Interviewer: The target is a PaaI family thioesterase from Pseudomonadota, with this sequence: MSLADTLADIRRRNDWALLPQAVPFAHMLGLRVDVRGESLTCVLPYEPSLIGNPVLPALHGGAVGGFMECAGILHMLWSTDAQSIPKTINFGIDYLLSCRAQDTFANVYVVKLGKRVSNLRIEAWQTTPDKPVVVATMNLLMR

The starting design is a 79-residue minibinder: MKAVDYFEMLVERAKDPLKKEAYKHALKIIKAFSKKHGVDEFEESQLKIMKLGFKNDPITQNEELKRYRFTAKDIEKDD

Where does it sit?

Designer: All structures and outcomes here are computed, not measured. The binder's second and third helices cover a largely helical patch around target F25, M28 and G62, while its strand pairs with the target strand carrying F91, I93 and Y95. Each mutant is compared with the baseline, the best design so far.

Interviewer: What does S45E/K66T do?

Designer: It is predicted to boost binding greatly and becomes the baseline. In helix 3, serine had no steady partner, whereas glutamate forms a salt bridge with target K87. Loop position 66 keeps its backbone hydrogen bond to target Y95. The charge pair plausibly helps, but neither substitution is tested alone.

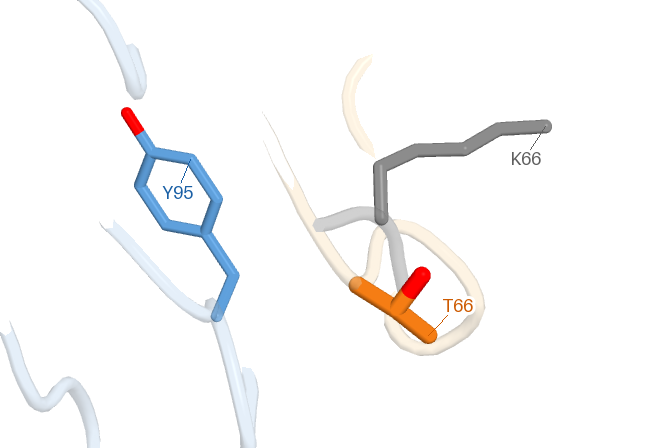
K66T beside target Y95, with the old side chain gray, the new one orange and the target blue. These views use one predicted model apiece and draw its polar contacts as dashes; the discussion ignores those that don't recur across predictions.

Interviewer: And K36N/H37Q/F54H?

Designer: Predicted binding diminishes sharply. In helix 2, K36 paired with target E47 and H37 met target M28 and G30; in helix 3, F54 lay against target H60, G62 and A63. The mutant cannot be placed reliably, so its new contacts are unknown.

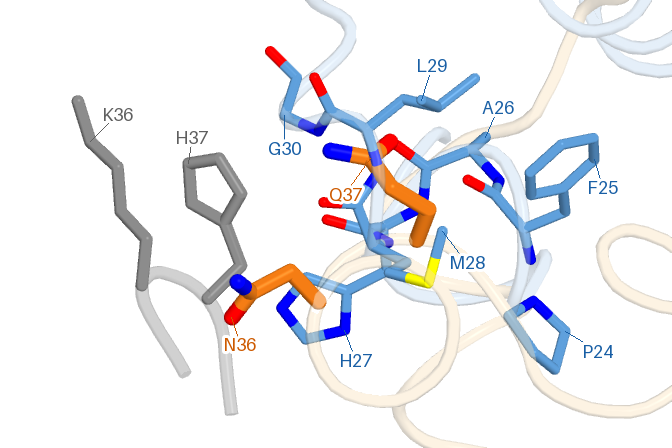
H37Q and K36N laid onto the baseline pose, near target H27, M28 and G30.

Interviewer: What about Q46E?

Designer: That is predicted to diminish binding. The helix 3 glutamine rested on target F25; glutamate instead forms a salt bridge with target R116 in a shifted pose, and binder T71 leaves target N90. Here the new pairing may not repay the rearrangement.

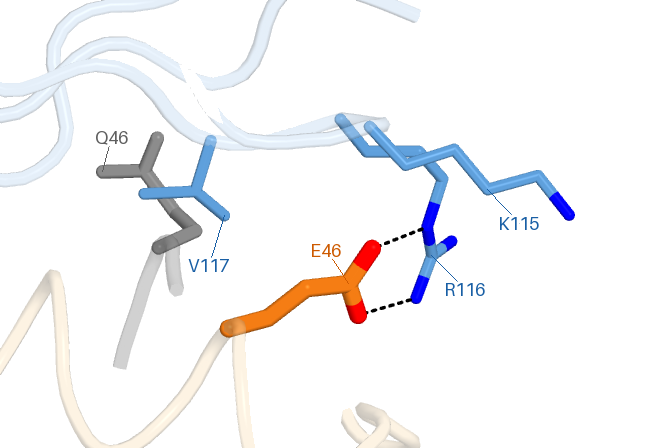
Q46E near target K115, R116 and V117, with the old binder laid onto the new pose.

Interviewer: How does I49Q fare?

Designer: It diminishes predicted binding. Both side chains only graze the target around E69 and T88 from helix 3, so local contacts explain little. Farther away, binder H25 loses its hydrogen bond to the backbone of target I51, which may contribute.

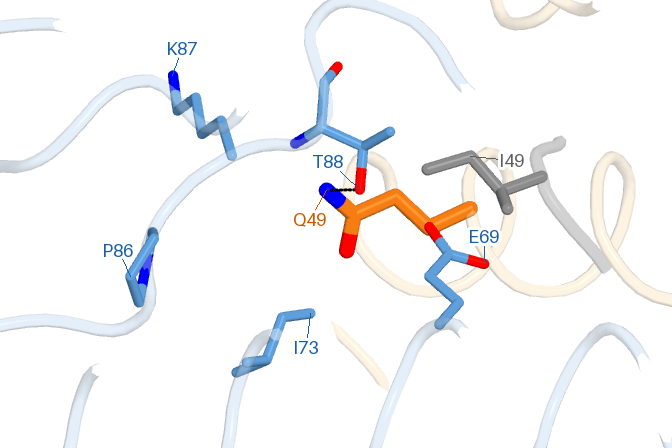
I49Q near target E69, K87 and T88.

Interviewer: What happens with M50Y/A72W/I75H?

Designer: Binding is predicted to diminish greatly, and no dependable pose emerges. Binder M50 touched target F25; in helix 4, A72 made a backbone hydrogen bond with target I89, and I75 skimmed target T88. Bulky rings might crowd these places, but no single substitution can be blamed.

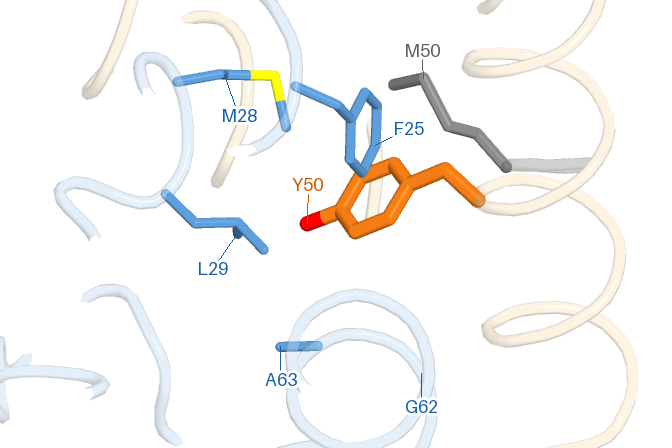
M50Y near target F25, M28 and L29.

Interviewer: And Q61L/I75Q?

Designer: This pair is predicted to diminish binding strongly. Leucine cannot make the side-chain hydrogen bond that Q61, in helix 3, offered the backbone of target G61, and binder position 75 loses its faint touch on target T88. Leaving that backbone without a partner may be costly.

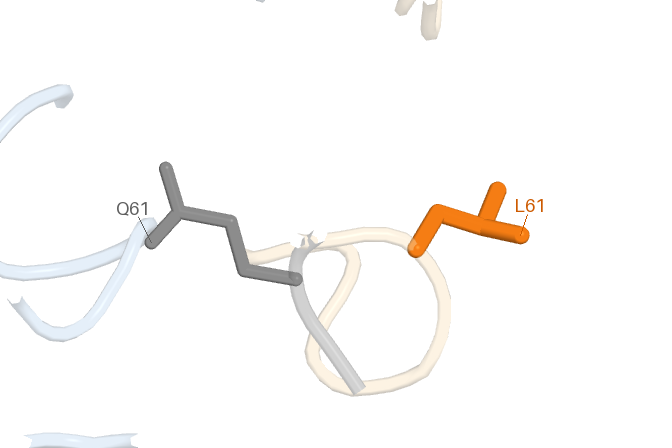
Q61L, with the old binder laid onto the new pose and no target residue close enough to draw.

Interviewer: What about F70M, in the strand?

Designer: Predicted binding diminishes steeply, although methionine keeps both the backbone hydrogen bond and the contact with target F91. Presumably a flat, rigid ring fits that aromatic neighbour better than a flexible chain does.

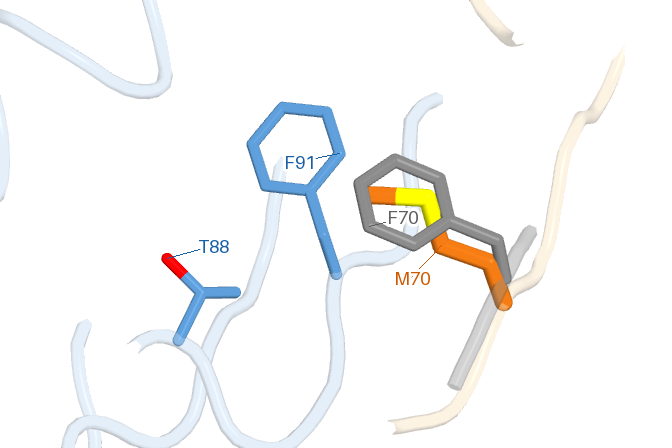
F70M beside target T88 and F91.

Interviewer: How about F54Y/D57L?

Designer: Together they are predicted to diminish binding greatly. In helix 3, tyrosine retains target H60 and G62 but loses A63, while leucine touches target G61 and G62 without the former hydrogen bonds to H60 and G61. Either change could suit this backbone-rich surface poorly.

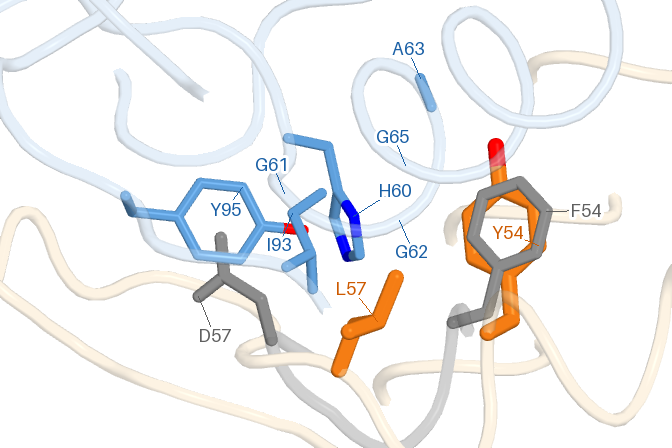
D57L and F54Y near target H60, G61, G62 and A63.

Interviewer: What does I30Y do?

Designer: It strongly diminishes predicted binding and leaves the binder's placement uncertain. The helix 2 isoleucine nestled against target M28. Tyrosine is longer and ends in a hydroxyl, perhaps too much for that nonpolar spot.

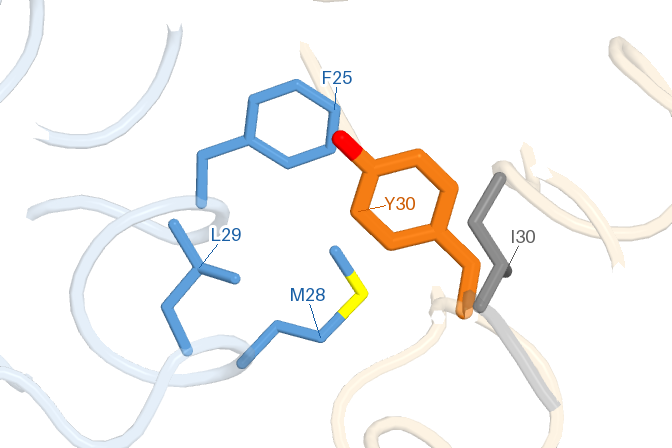
I30Y near target F25, M28 and L29.

Interviewer: And M50V/Q61N?

Designer: This mutant is predicted to diminish binding. Valine keeps target F25 and adds P24, but asparagine, shorter than glutamine, misses the backbone of target G61. The pose also moves, separating binder E45 from target K87. Reduced reach at either position might be responsible.

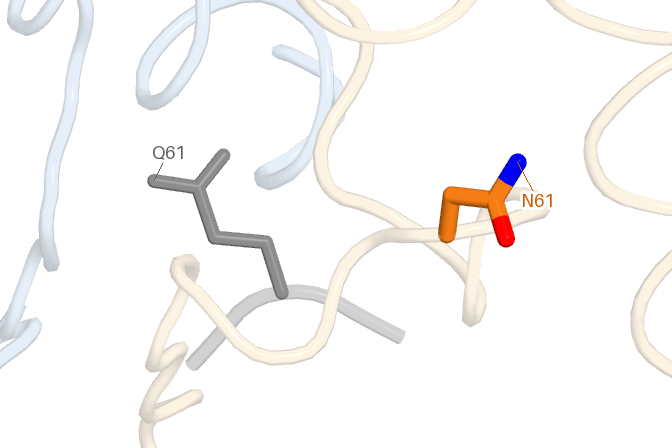
Q61N, with the old binder laid onto the new pose and no target residue within drawing range.

Interviewer: What comes of F42W/I59V/R69F?

Designer: Binding is predicted to diminish markedly. Loop position 42 still meets target P24, F25 and M28, and binder position 59 still lacks a steady partner. The strand's new phenylalanine extends from target G92 to N90 and F91, while binder Y68 and T71 lose packing against target I93 and N90. Disturbed strand packing is one possible cause.

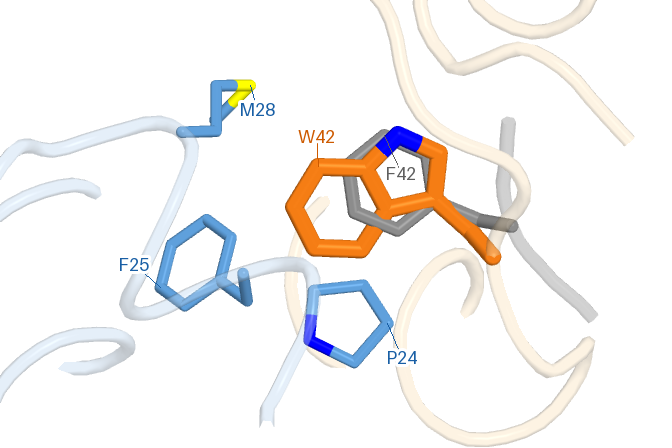
F42W beside target P24, F25 and M28.

Interviewer: And G53H?

Designer: It is predicted to boost binding greatly and joins the baseline. Glycine in helix 3 scarcely reached target G62. Histidine lies against target G62, G65, G66, E69 and F91, hydrogen-bonding to E69 and the G66 backbone. The target's glycines apparently leave a hollow that a ring can fill while satisfying polar groups.

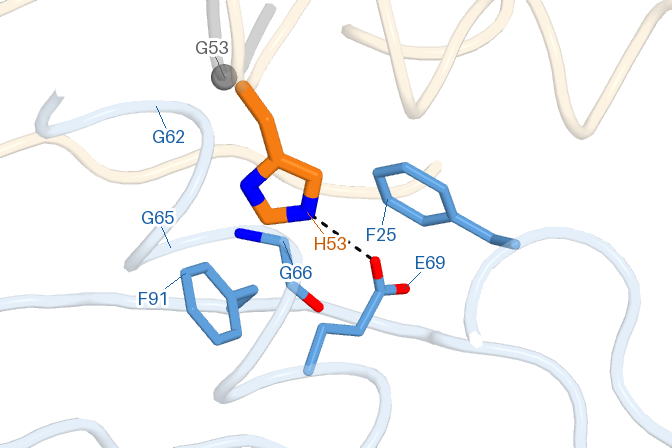
G53H among target G62, G65, G66, E69 and F91.

Interviewer: What does Q46E do on this baseline?

Designer: Predicted binding is essentially unchanged. Glutamine now only brushes target F25, and glutamate rests on target P24, without the earlier salt bridge or pose shift. A substitution's effect evidently depends on its surroundings.

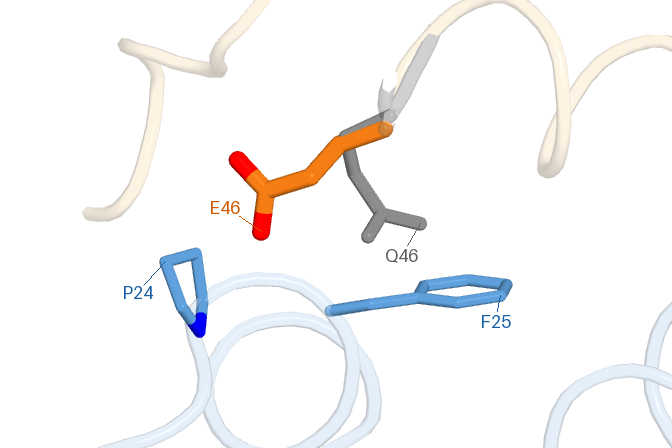
Q46E near target P24 and F25.

Interviewer: How does A32S/S34N/F54S fare?

Designer: It is predicted to diminish binding. In helix 2, S32 turns a light touch on target S49 into a hydrogen bond, and position 34 stays marginal to target M28. Binder S54 loses the ring's contacts with target F25, G62 and A63, which probably outweighs that gain.

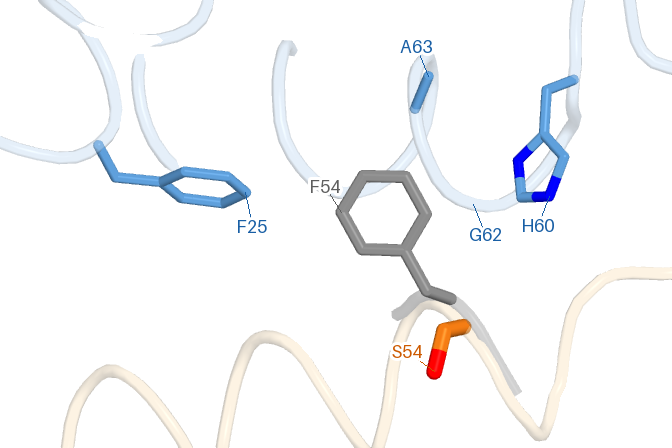
F54S near target F25, H60, G62 and A63.

Interviewer: What about F33L?

Designer: Predicted binding holds about level, so the baseline stays. Leucine in helix 2 gives up target L29 and S49 but keeps M28, E47 and L50, suggesting that a smaller hydrophobic side chain suffices.

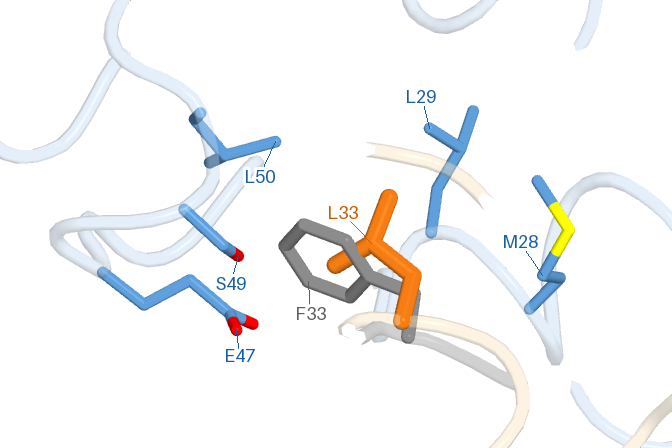
F33L beside target M28, E47 and L50.

Interviewer: And V39W/F42Y/H53M?

Designer: These greatly diminish predicted binding, with no trustworthy pose. Binder loop residues V39 and F42 covered target P24 and M28, where larger replacements may not fit. Methionine also lacks the groups with which binder H53 hydrogen-bonded to target G66 and E69. Those possibilities cannot be separated.

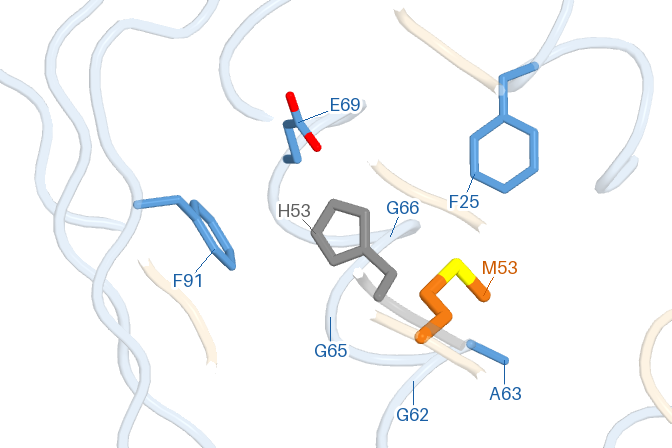
H53M near target G62, G66, E69 and F91.

Interviewer: What happens with F33L/D57G/P58F?

Designer: The combination is predicted to boost binding and becomes the baseline. Leucine keeps most of its predecessor's partners. In helix 3, glycine gives up a hydrogen bond to target G61, and phenylalanine trades proline's contact with target Y95 for glancing ones at H60 and G62. Elsewhere, binder H37 gains a hydrogen bond to target E47, and binder F54 and T60 reach target M28 and Y95, though binder H25 loses contacts. The benefit may therefore be indirect, with no substitution individually credited.

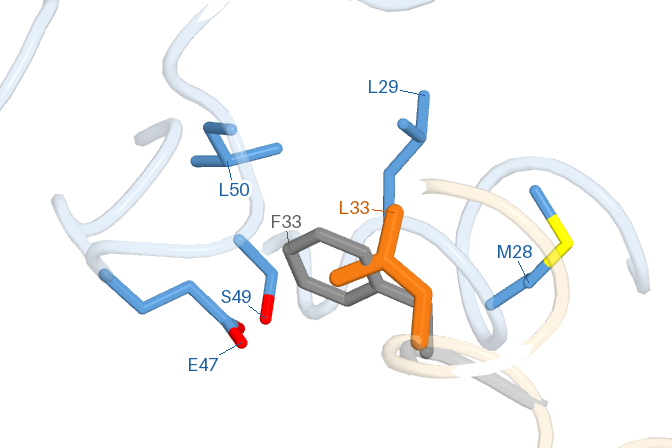
F33L near target M28, E47, S49 and L50.

Interviewer: And F42L?

Designer: It leaves predicted binding much the same and is not kept. The loop residue retains target P24 and exchanges target M28 for F25. Gains and losses elsewhere seem to balance.

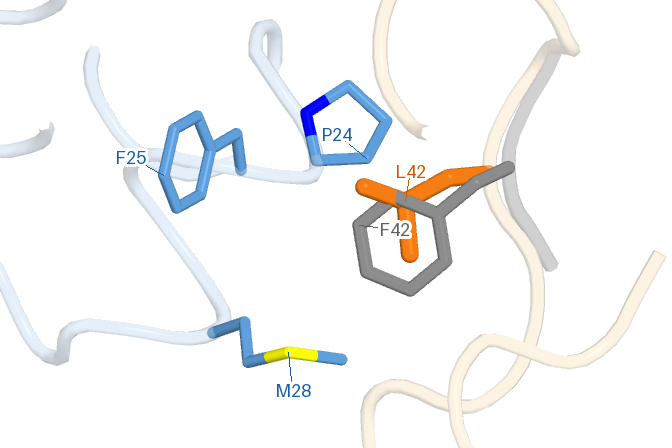
F42L beside target P24, F25 and M28.

Interviewer: Which design comes out best?

Designer: The one carrying F33L/S45E/G53H/D57G/P58F/K66T, predicted to bind far better than the start, with a confidently modelled interface: MKAVDYFEMLVERAKDPLKKEAYKHALKIIKALSKKHGVDEFEEEQLKIMKLHFKNGFITQNEELTRYRFTAKDIEKDD

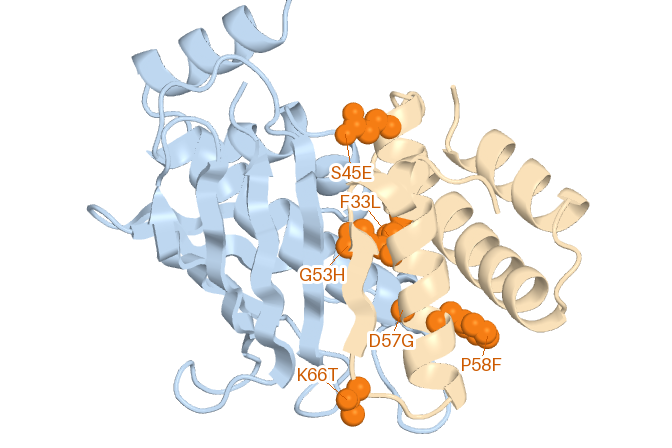
The whole complex, with the target pale blue, the binder pale orange and side chains that differ from the start as orange spheres.

Interviewer: So what does this target want from a binder?

Designer: The predictions favor hydrophobic cover over target P24, F25 and M28, supplied by binder I30, L33, V39, F42, M50 and F54. Leucine or phenylalanine serves at 33 and 42. They strongly favor histidine over glycine at binder position 53, filling space along the target's glycine-rich helix and hydrogen-bonding to its E69. They also favor backbone pairing along target I89 to Y95, with an aromatic ring at binder position 70 against target F91.

Around that core, the best model pairs binder K36 and H37 with target E47, binder R67 with target D94, and binder Q61 with the target's backbone, though none is tested alone. E45 and T66 are favored as a pair in the binder, as are L33, G57 and F58 as a group.

The predictions argue against tyrosine at binder position 30, glutamine at 49 and methionine at 70. Less certainly, because other substitutions came along, they discourage replacing binder M50, F54 or Q61. An added salt bridge or hydrogen bond is no guarantee of better predicted binding when existing packing is lost.